# Building a minibinder against the helical face of a bacterial C-methyltransferase domain-containing protein

The target is a C-methyltransferase domain-containing protein from Bacteria, and the chain used here may be only one domain of it.

Target sequence: MTPKGVTEKSRLTYEYIQYSYNFYKNARQKLRDLYSDLERKGVKRIVFYGASDLAEIAYLSLQETNLELVAVVDDEKMGKKFMRFAVAGPAILGSVAHDVILITSINSTQIILRNIAAMGISPQDVVQIG

The site is mostly helical. One stretch runs from Lys9 to Tyr24 and is rich in tyrosines, with Tyr14, Tyr16, Tyr21 and Tyr24 all available. A second runs from Asp53 to Gln63 and offers two acids, Asp53 and Glu56, beside the greasy Ile57 and Leu60. Lys81, Met83 and Arg84 sit at the edge.

The binder is an 83-residue helical minibinder that uses its helix 1 and helix 3 for most of its contacts. Nothing here comes from the bench: every structure, contact and binding effect below is computed, not measured.

Starting design: SKEEKLKKLKDQLKGELEKLEDSIKNGEISKEFIKEAMKVFEKAEKELKKIADDDEDDPLGIEARILLKILKIFISALKILNQ

Predicted complex (target, then binder):
């Protein structure tokens, strides 16, 4: 049988499908490793910065641990629901007791890092997935 | 059990993705193949929704909702390809 050749549309479609599935699987594994490391360091209380699809995966992985999510913050989604939480503005980082801030945004990491630094929060209290 | 059902659905998705990859590598993508893949994904979507609705606050329900979002991408992409 002579191959008809895979069209560009077919390959791009498969790559998009595969990318979406691999993103989930890779994020789950990275989060398991990250949370294991945080537990070994004695971390107990985490804030998510970014109420995103990545945050949902991070929350799922968190349920496998003894770590506690104490707040979810987002610059744009204040007042929306994330799981059992009401999404707060980042100003609560000055009042909510927490051990680390996990960046759970896909596209806004540099802006978030700048906002955290502007609040006087030590960069050693900030963790990224990957 | 819900845990066993979710595992079977995840294995089913993995298997269907492997079939899709093989078909692309072999240049053997047909409308019949796309329609069958869509059937598999749509059936999985219905089963995942049952898990998500039945137990929305535990990890099985949370994972089911995440996988539903991913499956909507799969189905939408295949619909475009099937046009």
């Amino acid at each position: 049988m002579t191959p008809k050749g895979v069209t560009e549309k077919s390959r791009l479609t498969y790559e998009y499908i595969q990318y979406s599935y691999n993103f989930y699987k890779n994020a789950r594994q990275k989060l398991r490793d990250l949370y294991s490391d945080l537990e070994r360091k004695g971390v107990k209380r985490i804030v998510f910065y970014g109420a995103s699809d990545l945050a949902e995966i991070a929350y799922l992985s968190l349920q496998e641990t003894n770590l506690e999510l104490v707040a979810v913050v987002d610059d744009e989604k204040m007042g929306k629901k994330f799981m059992r939480f009401a999404v707060a503005g980042p100003a609560i980082l000055g009042s909510v007791a927490h051990d680390v801030i996990l960046i759970t945004s896909i596209n806004s990491t540099q802006i978030i890092l700048r906002n955290i630094a502007a609040m006087g929060i030590s960069p050693q209290d900030v963790v990224q997935i990957g | 059990s819900k845990e066993e059902k979710l595992k079977k659905l995840k294995d089913q998705l993995k298997g269907e993705l492997e079939k899709l990859e093989d078909s692309i590598k072999n240049g053997e993508i047909s409308k019949e193949f796309i329609k069958e893949a869509m059937k598999v994904f749509e059936k999985a979507e219905k089963e995942l929704k049952k898990i998500a609705d039945d137990d929305e606050d535990d990890p099985l329900g949370i994972e089911a909702r995440i996988l539903l979002k991913i499956l909507k991408i799969f189905i939408s992409a295949l619909k475009i390809l099937n046009q």

## The middle of helix 3

Start with Phe74Trp, on helix 3. This mutant is about as likely to bind as the starting design, by the model, so the start remains the current lead. Phe74 lies against the target's Ile17 and Tyr21. Trp74 keeps both neighbors and adds side-chain hydrogen bonds to Ser20 and to the backbone of Ile17. On paper that is a gain, and the contacts don't explain why it brings no predicted benefit.

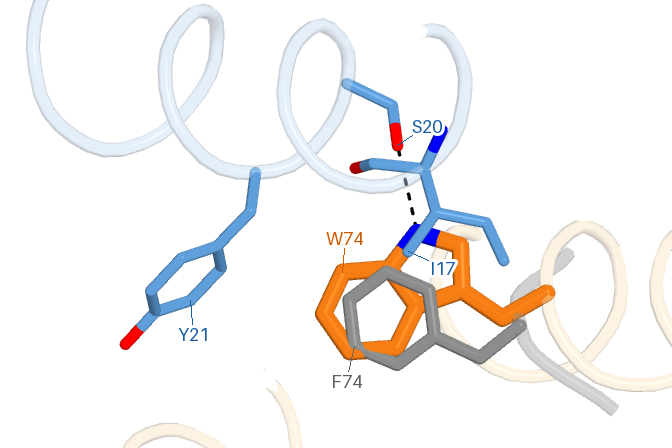
Close-up of Phe74Trp, with the old side chain in gray, the new one in orange and the target's Ile17, Ser20 and Tyr21 in blue. These views use one predicted model apiece and draw its polar contacts as dashes; the description keeps to bonds found in a majority of the models.

The next mutation is Leu67Phe, two helical turns earlier. The mutant is less likely to bind, by the model, and is dropped. Leu67 rests on the target's Tyr24; Phe67 still does, and reaches Tyr21 as well. More contact does not mean a better score here. One possible reason is size: the bulkier ring may fit less comfortably than leucine.

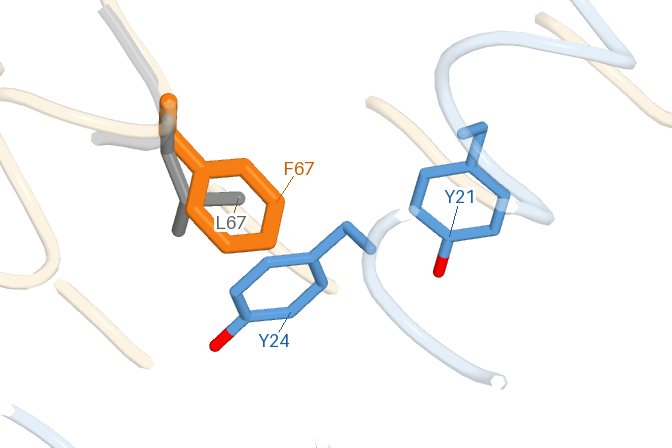
Close-up of Leu67Phe, with the target's Tyr21 and Tyr24.

Ile73Arg swaps a greasy side chain for a long, positively charged one. By the model this mutant is more likely to bind, and it becomes the current lead. Ile73 touches the target's Tyr16. Arg73 instead forms a salt bridge with the target's Asp53, while the binder's Ala77 picks up the contact with Tyr16. The likely reason is charge: an arginine suits a spot within reach of an acid.

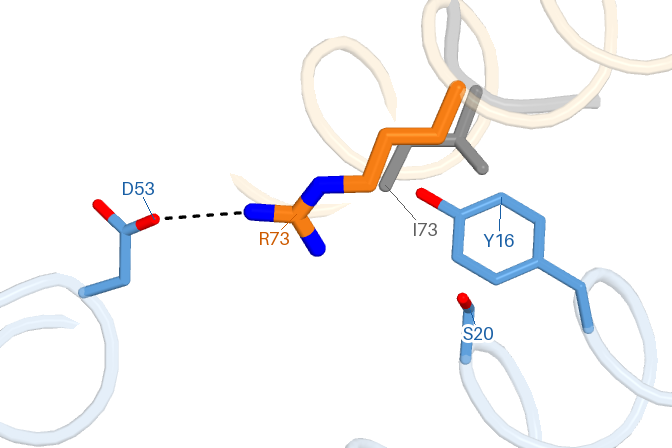
Close-up of Ile73Arg, with the target's Tyr16, Ser20 and Asp53.

## The C-terminal end of helix 3, and position 64

Leu78Val/Gln83Ile changes two residues near the binder's C-terminus. The double mutant is less likely to bind, by the model, so the Arg73 design stays in front. Leu78 sits against the target's Ile17, whereas the shorter Val78 has only a marginal contact with Thr13. Ile83 gains a contact with Ser10 where Gln83 had no steady one. The whole pose also shifts: binder residues Ile29, Ile34 and Leu67 gain tyrosine contacts, while Glu21, Ile70 and Phe74 each lose one. Losing leucine's reach at 78 may contribute, but the two mutations can't be separated.

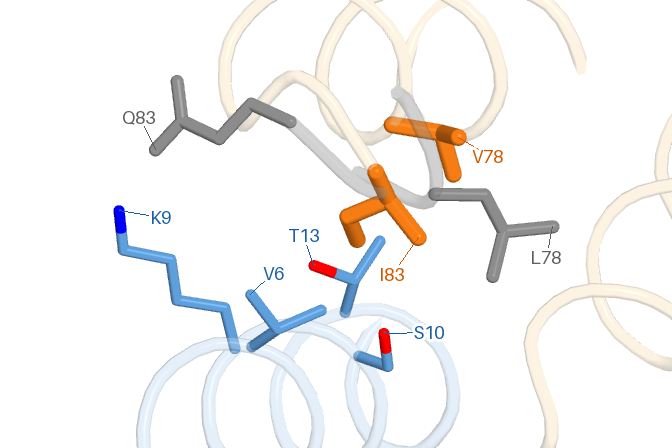
Close-up of Gln83Ile and Leu78Val, the old binder laid onto the new pose, with the target's Val6, Lys9, Ser10 and Thr13.

Ala64Ser, also on helix 3, leaves the prediction essentially unchanged, and the lead does not move. Neither Ala64 nor Ser64 has a steady contact with the target, so a small change in polarity here has little to act on.

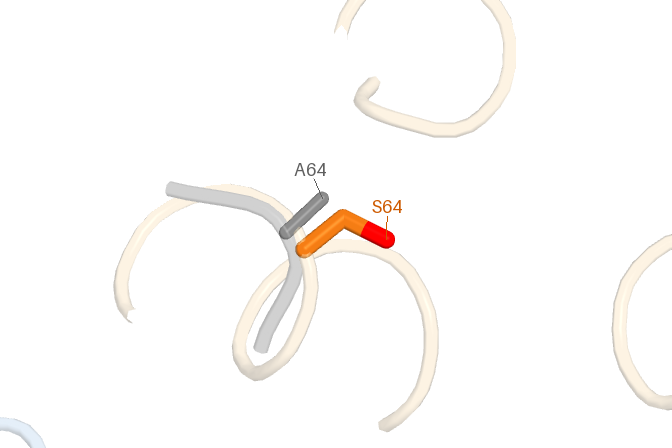
Close-up of Ala64Ser, where no target residue is close enough to be drawn.

## Helix 1 and the loops

Gly27Ala is in the loop after helix 1. It scores level with the current lead, which is kept. Gly27 has no steady target contact; Ala27 touches the target's Val6, and elsewhere Arg73 gains a contact with Tyr16. A single methyl group is a small addition, which may be why the effect is too slight to notice.

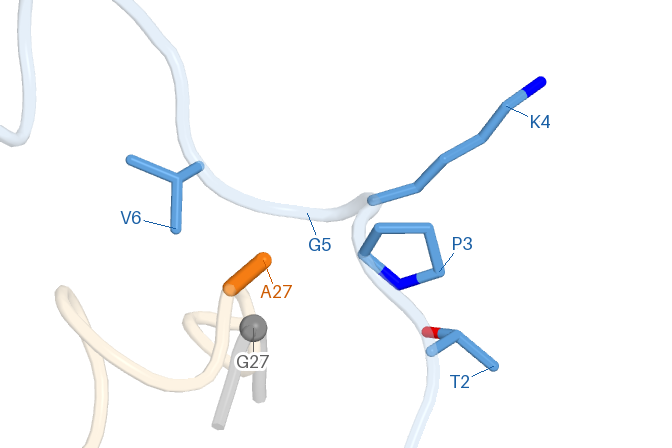
Close-up of Gly27Ala, with the target's Thr2, Pro3, Lys4, Gly5 and Val6.

Ile24Phe/Ala52Ile pairs a helix 1 residue with a loop residue. This double mutant is more likely to bind, by the model, and takes over as the current lead. Ile24 lies on the target's Arg11 and Tyr14; Phe24 keeps both and adds Val6. Position 52 has no steady target contact before or after. Elsewhere, the backbone of Leu17 gains a hydrogen bond to the target's Gln18, the binder's Glu56 gains one to the backbone of the target's Arg84, and Arg73 touches Tyr16, while Ala77 lets go of Ile17. An aromatic ring plausibly suits a patch made of a tyrosine, an arginine and a valine, but Ile52 came along too, and its share is unknown.

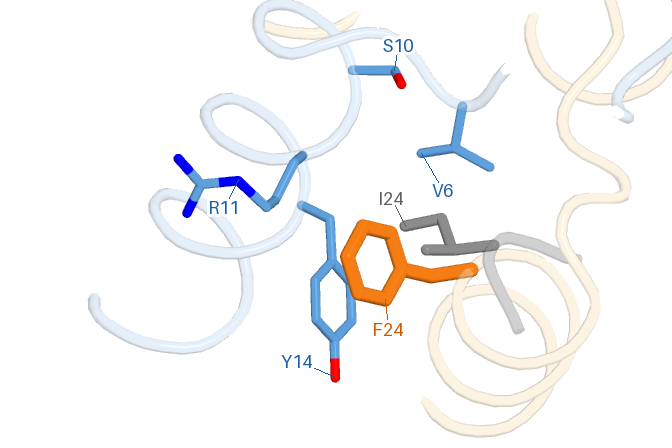
Close-up of Ile24Phe, with the target's Val6, Ser10, Arg11 and Tyr14.

## Position 74 again

Phe74Trp returns, now in a binder that carries Phe24, Ile52 and Arg73. This time the mutant is more likely to bind, by the model, and it becomes the current lead. Trp74 again covers the target's Ile17 and Tyr21 and hydrogen-bonds to Ser20, this time without the bond to the backbone of Ile17. Nearby, the binder's Ile62 gains the target's Gln63, and its Glu56 trades Met83 for Arg84. Tryptophan's mix of a large aromatic surface and one polar group fits these neighbors, but the contacts don't say why it helps in this background and not in the first.

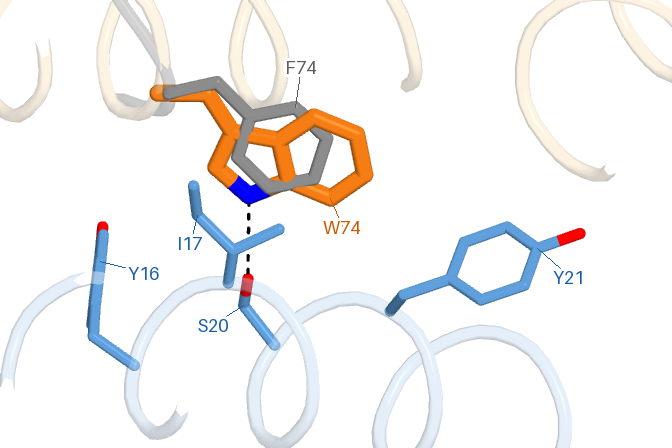
Close-up of Phe74Trp in the later background, with the target's Tyr16, Ile17, Ser20 and Tyr21.

## Acids facing the tyrosines

Glu21Lys reverses a charge on helix 1. The mutant is about as likely to bind, by the model, and the lead stands. Glu21 and Lys21 both lie against the target's Tyr14, so the contact seems to depend on the body of the side chain more than on its charge.

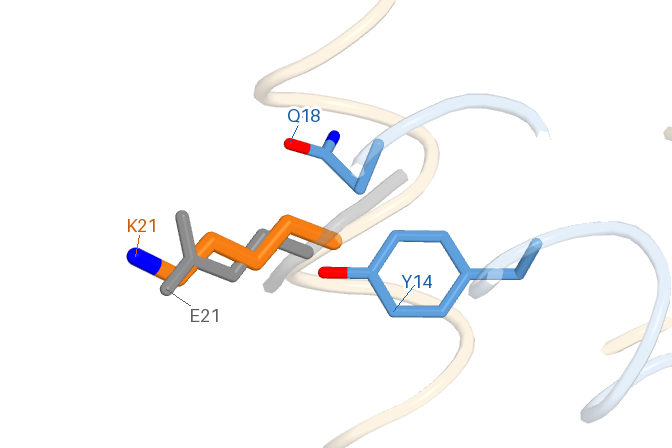
Close-up of Glu21Lys, with the target's Tyr14 and Gln18.

Glu63Leu/Arg73Ser changes two polar residues of helix 3. By the model, this mutant is much less likely to bind, and it is rejected. Glu63 hydrogen-bonds to the target's Tyr24 and touches Leu60; Leu63 keeps only Leu60. Arg73 gives up its salt bridge with the target's Asp53, and Ser73 has just Tyr16, through a hydrogen bond and contact. Two polar links vanish together, which may explain the size of the drop, though not how it divides between them.

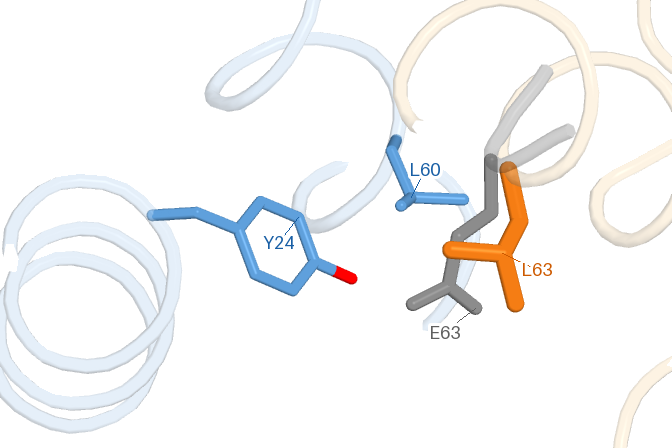
Close-up of Glu63Leu, with the target's Tyr24 and Leu60.

Glu63Gln tests position 63 alone. The mutant is less likely to bind, by the model, so Glu63 stays. Gln63 is nearly the same size but uncharged, and it too keeps Leu60 while losing Tyr24 entirely. The binder's Glu56 also loses its contact with the target's Arg84. A charged acid is generally a stronger hydrogen-bonding partner for a tyrosine than a neutral amide, which fits both mutants at this position.

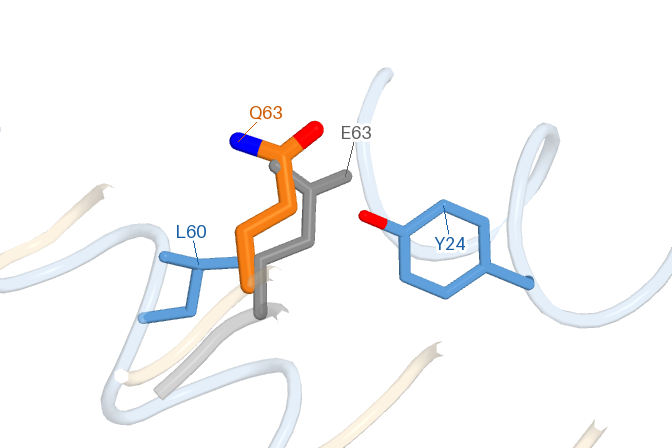
Close-up of Glu63Gln, with the target's Tyr24 and Leu60.

## Around the edges

Asp53Thr concerns the binder's own Asp53, in a loop, not the target's. The prediction barely moves, and the lead is unchanged. Neither side chain has a steady target contact, and the one new feature is a hydrogen bond from the backbone of Ile80 to the target's Lys9.

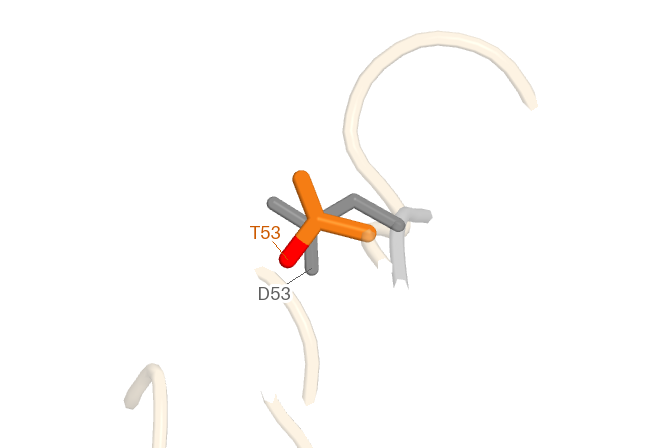
Close-up of Asp53Thr, where no target residue is close enough to be drawn.

Glu21Lys/Leu67Phe combines two mutations already seen separately. The double mutant is about as likely to bind as the current lead, by the model, and is not carried forward. Lys21 again lies on Tyr14, and Phe67 touches Tyr24 just as Leu67 does. The penalty seen for Phe67 in the starting design does not show up here, and the contacts don't settle why.

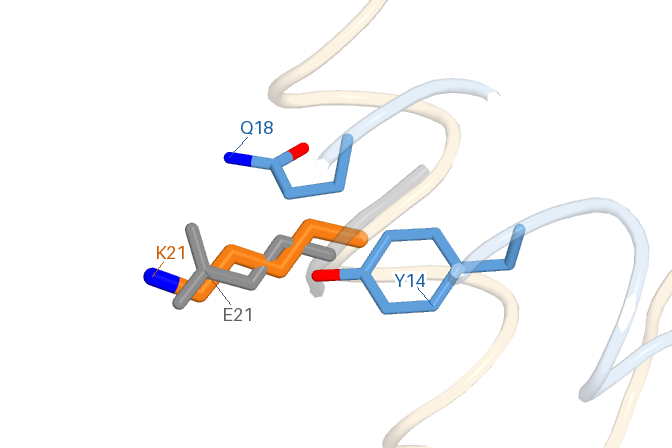
Close-up of Glu21Lys in the double mutant, with the target's Tyr14 and Gln18.

Ile80Ser makes a greasy residue near the end of helix 3 polar. It, too, comes out level, and the lead holds. Ile80 has no steady target contact, while Ser80 hydrogen-bonds to the target's Lys9 through both backbone and side chain. Lysine is long and flexible, so holding it may earn little.

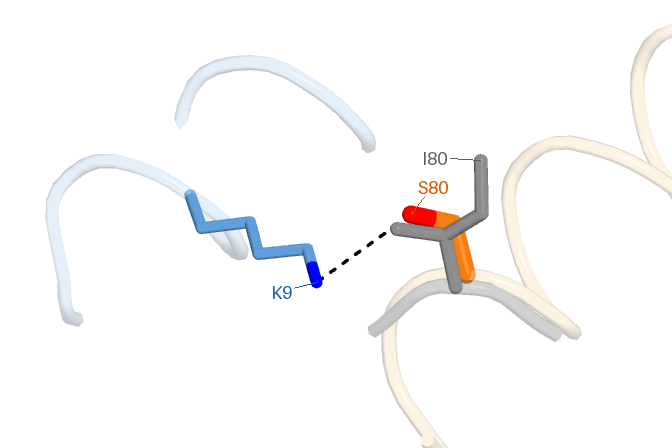
Close-up of Ile80Ser, with the target's Lys9.

## The greasy core and the aromatic patch

Lys14Glu/Ile66Ala joins a charge reversal on helix 1 to a truncation on helix 3. The mutant is much less likely to bind, by the model, and is discarded. Lys14 has only a marginal contact with the target's Tyr21; Glu14 gains a hydrogen bond to it and a salt bridge with the target's Lys25. Ile66 sits among the target's Tyr24, Glu56, Ile57 and Leu60, and Ala66 keeps only a trace of Tyr24. The lost greasy surface is the likelier culprit, since position 14 gains contacts, but no mutant tests either change alone.

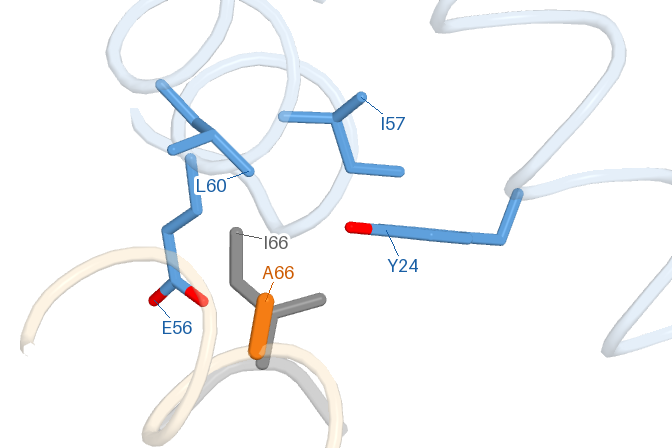
Close-up of Ile66Ala, with the target's Tyr24, Glu56, Ile57 and Leu60.

Phe24Asp/Pro59Met puts an acid on helix 1 and a flexible side chain at the start of helix 3. This mutant is also much less likely to bind, by the model, leaving the lead in place. Phe24 covers the target's Arg11 and Tyr14. Asp24 forms a salt bridge with Arg11 but loses Tyr14 and sits close to the target's Glu15, a like charge. Met59 keeps Gln63 and adds Leu60 and Glu64, yet the binder's Glu56 loses Lys81 and Arg84, and its Asp57 loses a hydrogen bond to the target's Tyr59. Swapping a ring for a small acid probably hurts, though the share due to Met59 is open.

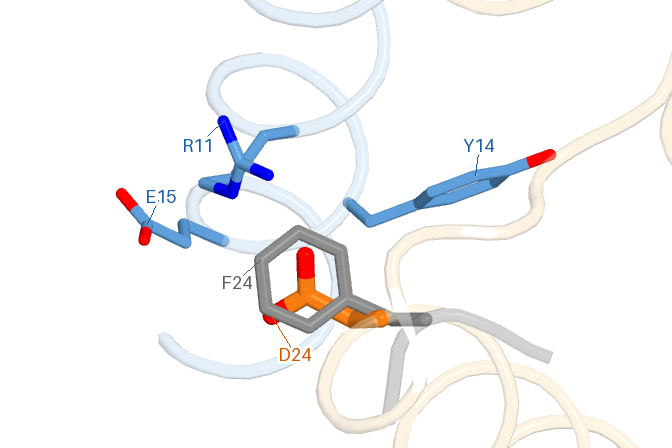
Close-up of Phe24Asp, with the target's Arg11, Tyr14 and Glu15.

## The final design

The best design is therefore the one that carries Ile24Phe, Ala52Ile, Ile73Arg and Phe74Trp. It is much more likely to bind than the starting design, by the model, and its predicted interface is confident.

Final design: SKEEKLKKLKDQLKGELEKLEDSFKNGEISKEFIKEAMKVFEKAEKELKKIIDDDEDDPLGIEARILLKILKRWISALKILNQ

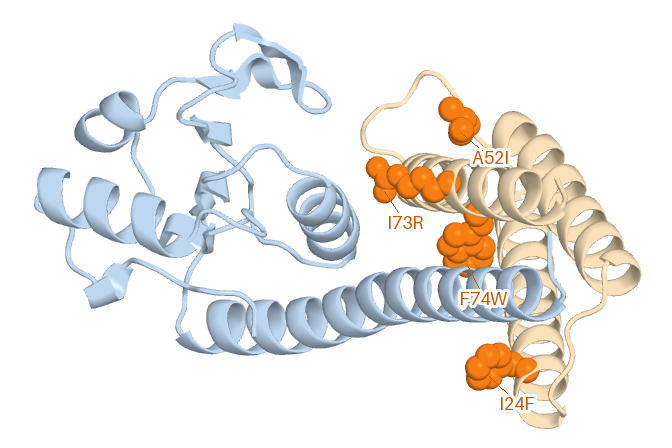
The whole final complex, with the target in pale blue, the binder in pale orange and the side chains that differ from the start as orange spheres.

## What this target wants from a binder

The predictions favor a helix 3 that is greasy in the middle and charged where it meets the target's polar residues. Position 66 appears to need a full-sized greasy side chain among Tyr24, Ile57 and Leu60, though its alanine mutant carried a second change. Leucine is the safe choice at 67, since phenylalanine is unfavorable in one background and neutral in another. Leucine also looks preferable at 78, with the doubt that valine was only tried alongside Ile83.

Position 63 wants a glutamate facing Tyr24; glutamine alone is already worse. Position 73 favors arginine, which reaches Asp53, and Lys69 makes salt bridges with Asp53 and Glu56 in the same area, though it was never varied. Tryptophan at 74 suits Ile17, Ser20 and Tyr21, but its predicted benefit depends on the rest of the binder.

On helix 1, position 24 favors an aromatic ring over Arg11 and Tyr14 and probably disfavors an acid near Glu15, with both results coming from double mutants. Position 21 tolerates either charge. Positions 27, 53, 64 and 80 accept the changes tried with little predicted effect, so they offer freedom more than affinity.

What to avoid is trimming the greasy core, removing the charges that face Tyr24 and Asp53, or counting contacts as if each were worth the same: several mutants gain contacts with no predicted improvement.